A tryptophan on a β-strand, with polar and charged side chains around it, marked this site on the SSB domain of chloroplastic protein OSB2 from Arabidopsis thaliana. The binder was an antibody Fv.

Target sequence: VANWVNLIGFVDQPVQFEASSDGKFWAGTVISQRSASDSSGFWIPIIFEGDLAKTAARYVSKDDQIHVSGKLFIDSPPPNMTYAQANVQVLVQNLNFIQ

Starting design: VH: EVQLVESGGGLVQPGGSLRLSCAASGFDFSYNAMNWVRQAPGKGLEWVGEIRPKELGDTTHYAESVKGRFTISRDDSKNSLYLQMNSLKTEDTAVYYCARGLSEFTGGRPRSGFLDPWGQGTTVTVSS VL: DIVMTQTPLSLSVTPGQPASISCKSSQSLLNYFGQNLLNWVLQKPGQSPQRLIYEASNRASGVPDRFSGSGSGTDFTLKISRVEAEDVGVYYCMQSLTGKTFGQGTKLEIK

Backbone model:
């Protein structure tokens, strides 16, 4: 089964970094397409685990342009929501800085 | 076993200063946000502030009621959290708890938002 | 600042009966990841506060399944399906979206 996405976007929020109760390291932020002329852009949460989370927390800043590749992850919506309201996220497996 | 132990509480006059400590053990202190929460006698819980992990620059955030008077710091080499309290007021009288900021991981996503564990507390009394 | 309002402030329950506590926030607690950053904390008499529920509906490790959390956005509920004597104490909701803010607390007693 193929489940891979490749996205280039701008980091819209400071990276959130946490250790879970089981000792795993996490980082997360949101990337977006920044185009004044493109109202059809994307906003997508991205999640880093483990060593990549430490790297993201250290080097990824708001307003950076980054390339991420990884797996698309969609939560099942709550019973009172449609698929249009489902949470969409990328579990990042590769991170590259643009520039 | 994860433990947090506060110390340094005591009696102090208004306008005085006091420094609280929180000794941590049983987990990797340097990777966790740490918090101070207080409880005035007969009252509810009030968050005082937090300090983020070194990976996020040791940034601090404070409740408005203590901003400018209280300073949170950490020493990762000693697994210790500190609260420097200056310009103390009688309304600062409380039991002060330290607490680890923690996210529970489920479903491969960060889950943030609770404090666990909490220490046993140290009492600060600000009185003339 | 986010204001957290709990009702009721005091609750007296016969053992074995259900209990329900409401918590309302002055603004939505949903973050960009779709998480409701609402937590429930219990302080038993003479003890430090302890974890109960995170992200509105998830029980912390070691919390009995008679405790359940629900709600989204601004309206949240903690339910205890059958109250036991060990459940006495003060229950606080806490937002963690921007800083942290506790509700006033709800004292649960056995009658």
């Amino acid at each position: 089964v193929a489940n891979w996405v490749n996205l280039i976007g701008f980091v819209d929020q400071p990276v959130q970094f946490e250790a879970s109760s089981d000792g795993k390291f996490w980082a997360g932020t949101v990337i977006s397409q920044r185009s004044a002329s493109d109202s059809s852009g994307f906003w997508i949460p991205i999640i880093f685990e483990g060593d990549l989370a430490k790297t993201a927390a250290r080097y990824v800043s708001k307003d950076d342009q980054i390339h991420v590749s990884g797996k698309l992850f969609i939560d099942s919506p709550p019973p009172n929501m449609t698929y249009a309201q489902a949470n969409v996220q990328v579990l990042v497996q590769n991170l590259n800085f643009i520039q | 076993e994860v433990q947090l132990v506060e110390s340094g509480g005591g009696l102090v006059q208004p306008g005085g200063s006091l420094r609280l400590s929180c000794a941590a053990s049983g987990f990797d202190f340097s990777y966790n946000a740490m918090n101070w929460v207080r409880q005035a006698p007969g009252k509810g819980l009030e968050w005082v502030g937090e300090i983020r992990p070194k990976e996020l620059g040791d940034t601090t955030h404070y409740a408005e009621s203590v901003k400018g008077r209280f300073t949170i710091s950490r020493d990762d080499s000693k697994n210790s959290l500190y609260l420097q309290m200056n310009s103390l007021k009688t309304e600062d009288t409380a039991v002060y708890y330290c607490a680890r900021g923690l996210s529970e991981f489920t479903g491969g996503r960060p889950r943030s938002g609770f404090l666990d564990p909490w220490g046993q507390g140290t009492t600060v009394t600000v009185s003339s | 600042d986010i204001v957290m309002t709990q009702t009721p402030l005091s609750l007296s329950v016969t053992p074995g009966q259900p209990a329900s506590i409401s918590c309302k926030s002055s603004q939505s607690l949903l973050n960009y990841f779709g998480q409701n950053l609402l937590n429930w904390v219990l302080q038993k008499p003479g003890q430090s506060p302890q974890r109960l529920i995170y992200e509105a509906s998830n029980r912390a490790s070691g919390v009995p399944d008679r405790f359940s959390g629900s709600g989204s956005g601004t309206d949240f509920t903690l339910k205890i399906s059958r109250v036991e004597a060990e459940d006495v104490g003060v229950y606080y909701c806490m937002q963690s979206l921007t800083g942290k803010t506790f509700g006033q607390g709800t004292k649960l007693e056995i009658k």

All structures and binding effects here came from computation, not from experiment. HC and LC mark the antibody's heavy and light chains, and residues without either label belong to the target. Numbering runs sequentially along each chain, not by an antibody scheme.

## Design 1: HC position 113

Changing HC glycine 113 to arginine made predicted binding go up. The starting design had no reliable pose, whereas the new CDR-H3 arginine hydrogen-bonded to the target's Gln16 and lay against Glu18 in a salt bridge. A long, positive side chain probably gave the loop an anchor that glycine could not. The change was kept.

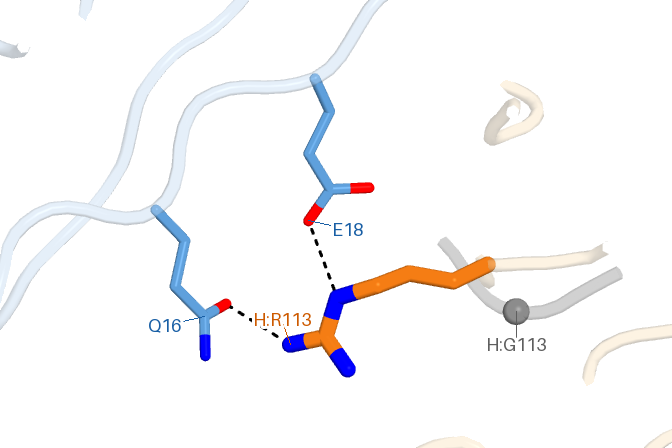
HC glycine 113 to arginine near Gln16 and Glu18, with the old residue gray, the new one orange and target residues blue. In every panel, a dashed line is a polar contact in that particular model; a bond that most other predictions lack is treated as absent in the text.

## Design 2: CDR-H1 and CDR-L1

With HC tyrosine 31 to lysine, LC tyrosine 32 to methionine and LC asparagine 36 to leucine, the modelled interface was probably worse than that of the best design so far. HC Tyr31 had rested on Phe17, Phe25 and Lys54, and LC Tyr32 had hydrogen-bonded to the backbone of Gly28 and Thr29. LC Asn36 had made no lasting contact. The pose became uncertain, perhaps through loss of the rings, and the changes were dropped.

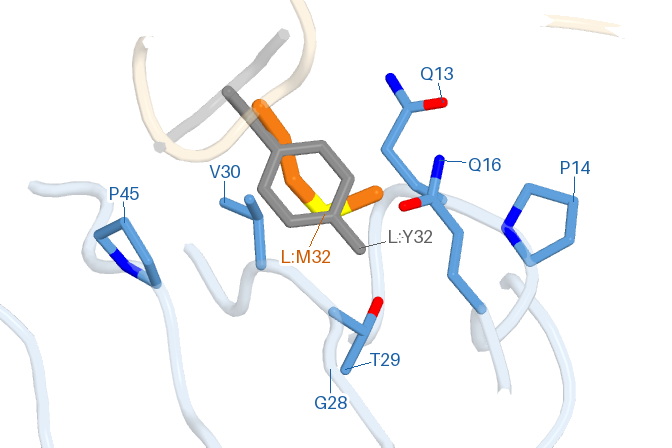
LC tyrosine 32 to methionine near Gln13, Gly28, Thr29 and Val30.

## Design 3: histidine at HC 109

HC arginine 109 to histidine counted as a neutral change for predicted binding. This CDR-H3 arginine had formed a salt bridge with Asp75 and a hydrogen bond to Gln89. Histidine hydrogen-bonded to both and touched Phe73, while HC Arg111 took up a salt bridge with Asp75, possibly compensating. Arginine stayed.

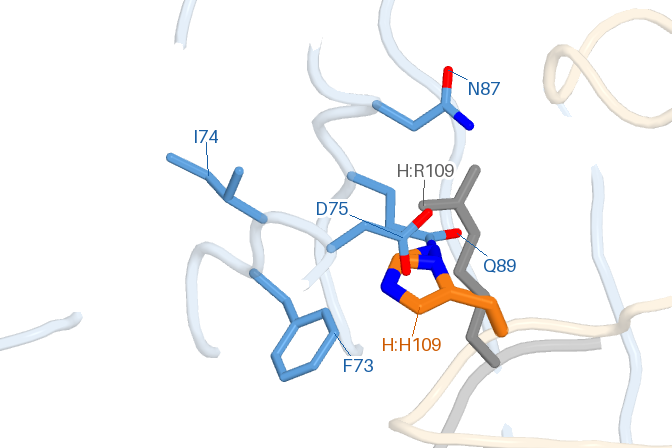
HC arginine 109 to histidine near Phe73, Asp75 and Gln89.

## Design 4: tyrosine at HC 109

With HC arginine 109 to tyrosine, the predicted hold was neither firmer nor looser than that of the best design so far. Tyrosine lay against Ile47, Phe73 and Gln89 and hydrogen-bonded to Asp75 and Asn87, and HC Arg111 again paired with Asp75. A polar ring could apparently stand in for the charge, but it was not adopted.

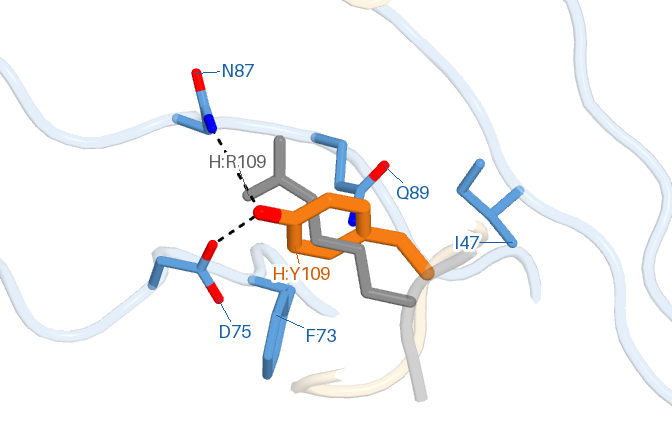
HC arginine 109 to tyrosine near Ile47, Phe73, Asp75 and Asn87.

## Design 5: CDR-H2 and CDR-H3

After HC proline 53 to phenylalanine, HC phenylalanine 105 to valine and HC arginine 109 to asparagine, the computed grip was looser than before. The original residues had met Phe17, Trp26 and Asp75, respectively. No dependable pose remained, and the comparison could not separate the three effects. None was kept.

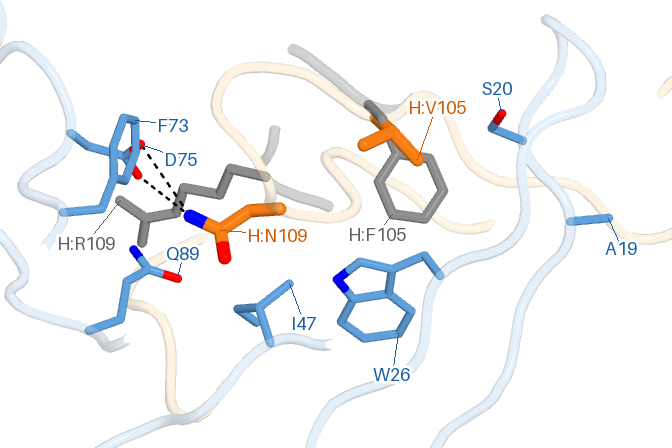
HC arginine 109 to asparagine and HC phenylalanine 105 to valine near Trp26, Ile47 and Asp75.

## Design 6: three HC loops

For HC aspartate 28 to isoleucine, HC arginine 52 to valine and HC arginine 109 to asparagine, predicted affinity declined. HC Asp28 in CDR-H1 had only grazed Phe25, as HC Arg52 in CDR-H2 had Phe17. The loss of HC Arg109 was thus a natural suspect, though the pose was too uncertain to interpret. Design 1 remained the best design so far.

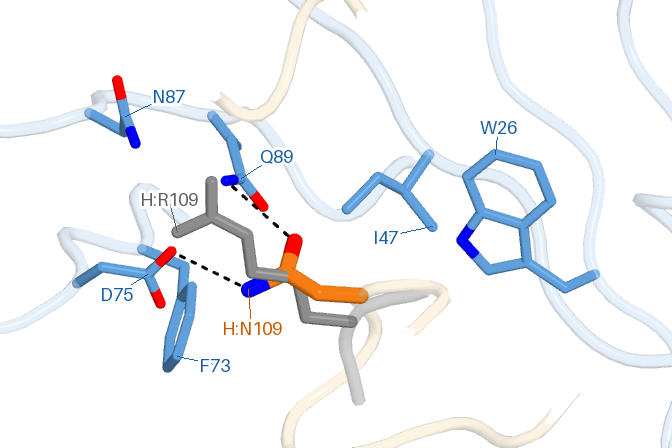
HC arginine 109 to asparagine near Trp26, Phe73, Asp75 and Gln89.

## Design 7: two tyrosines and an arginine

Combining HC tyrosine 31 to threonine, HC arginine 113 to glutamate and LC tyrosine 32 to isoleucine made predicted binding go down. Both aromatic rings were gone, and a negative charge replaced the partner of Glu18, which might repel it. Any of these could have accounted for the unsettled pose, and the set was discarded.

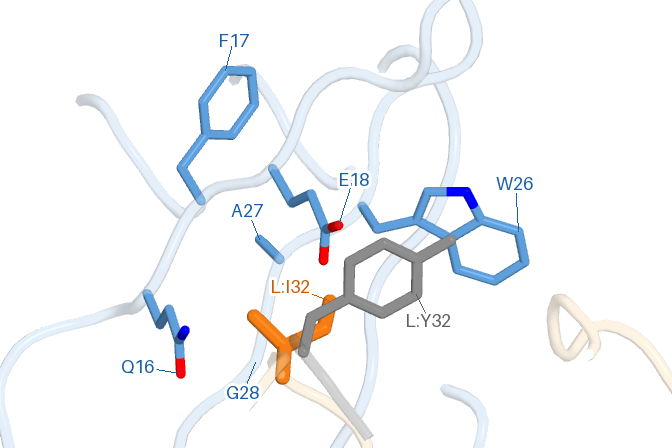
LC tyrosine 32 to isoleucine near Gln16, Glu18 and Trp26, with the old binder laid onto the new pose.

## Design 8: HC 31, HC 52 and LC 33

With HC tyrosine 31 to isoleucine, HC arginine 52 to asparagine and LC phenylalanine 33 to asparagine, the modelled interface was worse than that of Design 1. LC Phe33 in CDR-L1 had covered Pro45, Ile47 and Gln89, a partly hydrophobic patch that a small amide might suit poorly. No trustworthy pose emerged to support that reading, and the changes were left behind.

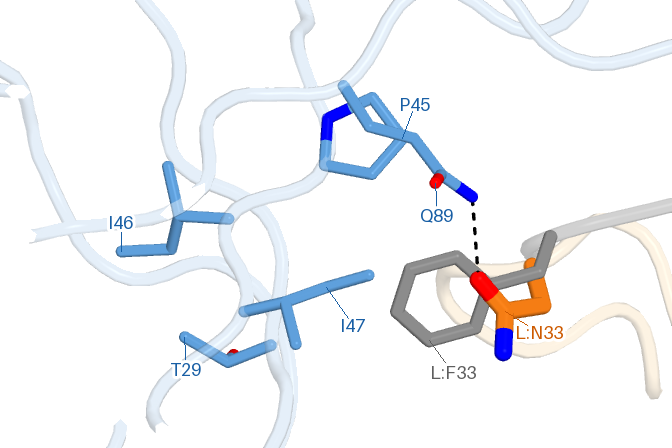
LC phenylalanine 33 to asparagine near Pro45, Ile47 and Gln89.

## Design 9: asparagine at HC 109

On its own, HC arginine 109 to asparagine amounted to a downgrade in predicted binding, with no well-defined pose. Arginine, histidine and tyrosine had all reached Asp75 and Gln89, and asparagine was perhaps too small to do so. This change alone could therefore have explained Designs 5 and 6. Arginine was retained.

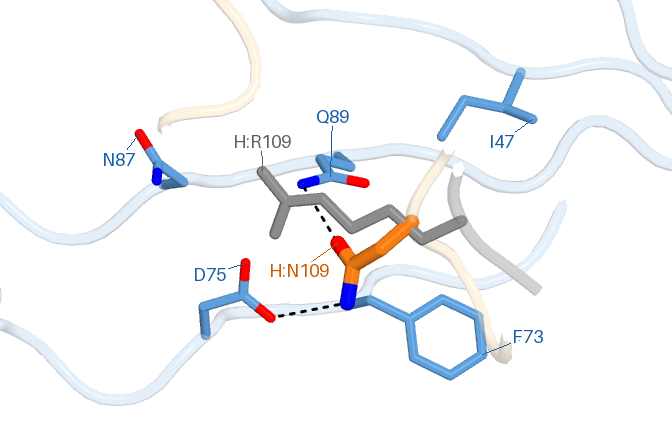
HC arginine 109 to asparagine near Phe73, Asp75 and Gln89.

## Design 10: HC position 102

With HC leucine 102 to tyrosine, the predicted hold was firmer than that of the best design so far. The CDR-H3 leucine had touched Ala19, Ser20 and Ser21, whereas tyrosine touched only Ser21. However, the pose shifted: HC Asn32 gained a hydrogen bond to Ser21, HC Tyr31 moved from Lys54 to Gly23, and HC Glu55 lost its salt bridge with Arg58. The benefit may have come from this reseating on the Ser21 loop. The change was carried forward.

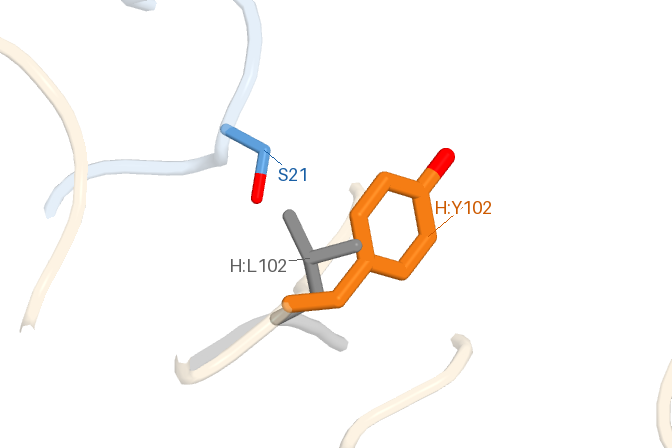
HC leucine 102 to tyrosine beside Ser21, with the old binder laid onto the new pose.

## Design 11: HC position 111

After HC arginine 111 to proline, the computed grip was no tighter or looser than before. The CDR-H3 arginine had lacked a steady partner, while proline settled against Glu18 and Trp26. Losses elsewhere, including the hydrogen bond from HC Asn32 to Ser21, may have offset that packing. Design 10 stood.

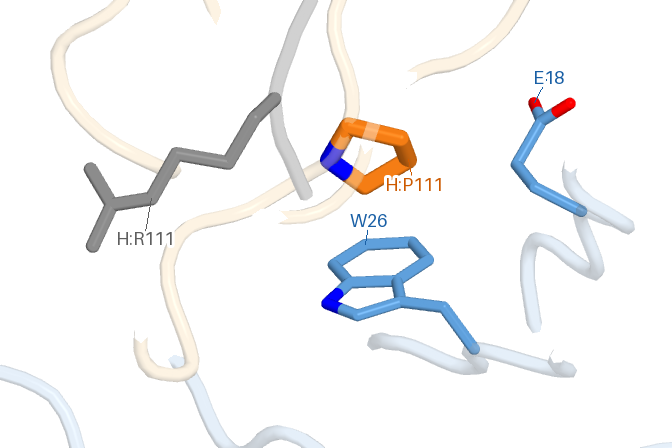
HC arginine 111 to proline near Glu18 and Trp26, with the old binder laid onto the new pose.

## Design 12: HC position 103

For HC serine 103 to glutamate, predicted affinity declined sharply. The serine's backbone had hydrogen-bonded to Ser21, holding CDR-H3 close to the target, and the variant had no reliable pose. A larger, negative side chain probably did not fit so close an approach. Serine stayed.

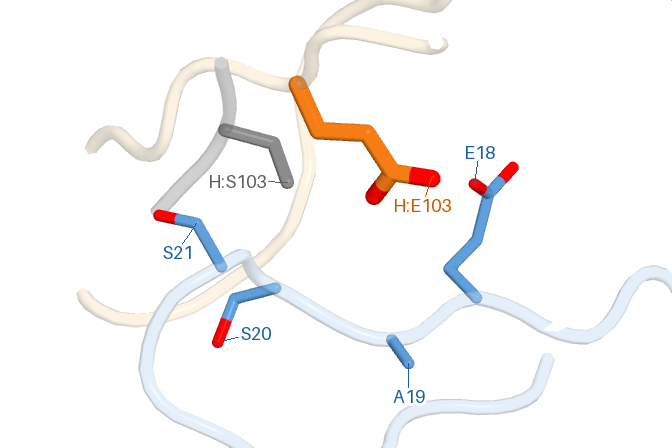
HC serine 103 to glutamate near Glu18, Ala19, Ser20 and Ser21.

## Design 13: LC position 32

Changing LC tyrosine 32 to glutamate sent predicted binding far down. The tyrosine had nestled against Val30, Trp43 and Pro45 while hydrogen-bonding to the backbone of Gly28 and Thr29. Glutamate presumably gave up that packing and brought a charge to a largely nonpolar surface. The pose became uncertain, and the change was rejected.

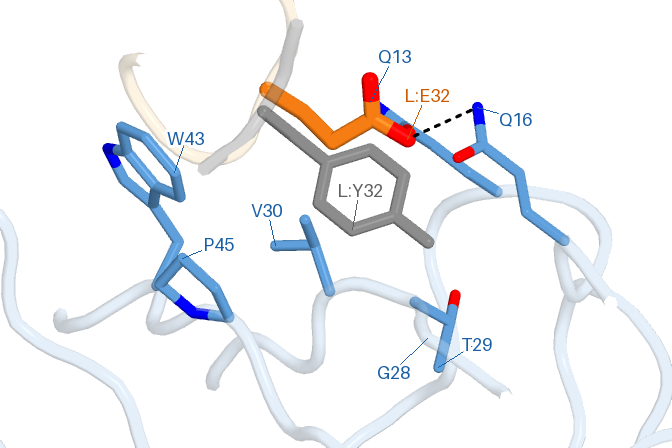
LC tyrosine 32 to glutamate near Gly28, Thr29, Val30, Trp43 and Pro45.

## Design 14: LC position 33

With LC phenylalanine 33 to valine, the modelled interface was worse than that of the best design so far. Phenylalanine had spanned Trp26, Ile47 and Gln89, but valine reached only Gln89. Being hydrophobic was apparently not enough without the ring's size, and phenylalanine was kept.

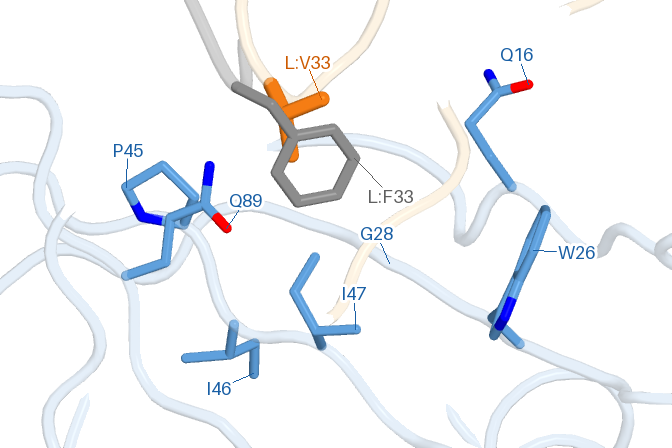
LC phenylalanine 33 to valine near Trp26, Ile47 and Gln89.

## Design 15: CDR-H3 and CDR-L3

Together, HC glycine 101 to leucine, HC serine 112 to glutamine and LC leucine 97 to tyrosine were an upgrade to predicted binding. HC position 101 only brushed Ser21 before and after, and the other two never held a steady target contact. The contacts did not explain the gain, and no single change could be credited. All three were carried forward.

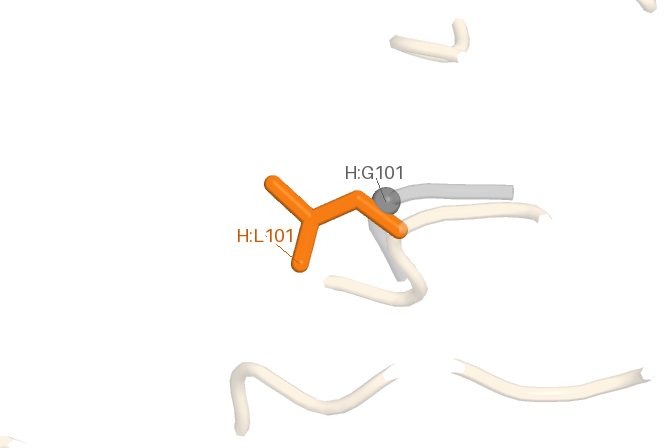
HC glycine 101 to leucine, with no target residue close enough to be drawn.

## Design 16: HC position 104

With HC glutamate 104 to alanine, the predicted hold was firmer than that of Design 15. Both residues merely skimmed Ser20 from CDR-H3, though LC Tyr32 gained a hydrogen bond to Gln16 and contact with Gly28. Removing a charge that had no partner on the target may have lowered the cost of shedding water. The change was kept.

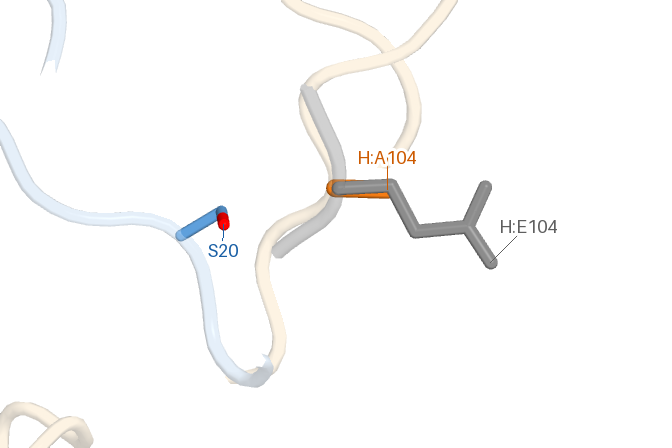
HC glutamate 104 to alanine beside Ser20.

## What the predictions favored

Design 16 was the best overall, with predicted binding far better than at the start and a moderately confident interface. It carried HC Leu101, HC Tyr102, HC Ala104, HC Gln112, HC Arg113 and LC Tyr97.

Final design: VH: EVQLVESGGGLVQPGGSLRLSCAASGFDFSYNAMNWVRQAPGKGLEWVGEIRPKELGDTTHYAESVKGRFTISRDDSKNSLYLQMNSLKTEDTAVYYCARLYSAFTGGRPRQRFLDPWGQGTTVTVSS VL: DIVMTQTPLSLSVTPGQPASISCKSSQSLLNYFGQNLLNWVLQKPGQSPQRLIYEASNRASGVPDRFSGSGSGTDFTLKISRVEAEDVGVYYCMQSYTGKTFGQGTKLEIK

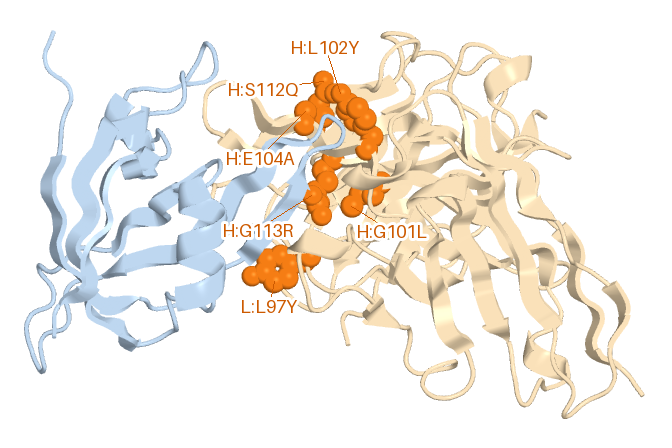
The whole final complex, with the target pale blue, the binder pale orange and side chains that differ from the start as orange spheres.

The predictions favored aromatic rings over the target's strands. LC Tyr32 combined packing around Trp43 with hydrogen bonds to the target's backbone, while LC Phe33 and HC Phe105 covered Trp26 and Ile47. The Ser21 loop was best served by a small residue at HC 103, flanked by tyrosine at HC 102 and alanine at HC 104, with hydrogen bonds from HC Asn32.

Near Asp75, HC 109 needed a polar side chain with reach, whether arginine, histidine or tyrosine. Arginine was preferred to glycine at HC 113, although in the final model it was HC Arg52 that paired with Glu18, alongside HC Leu56 against Phe17 and Phe25. The changes to avoid were glutamate at HC 103 or LC 32 above all, then valine at LC 33 and asparagine at HC 109.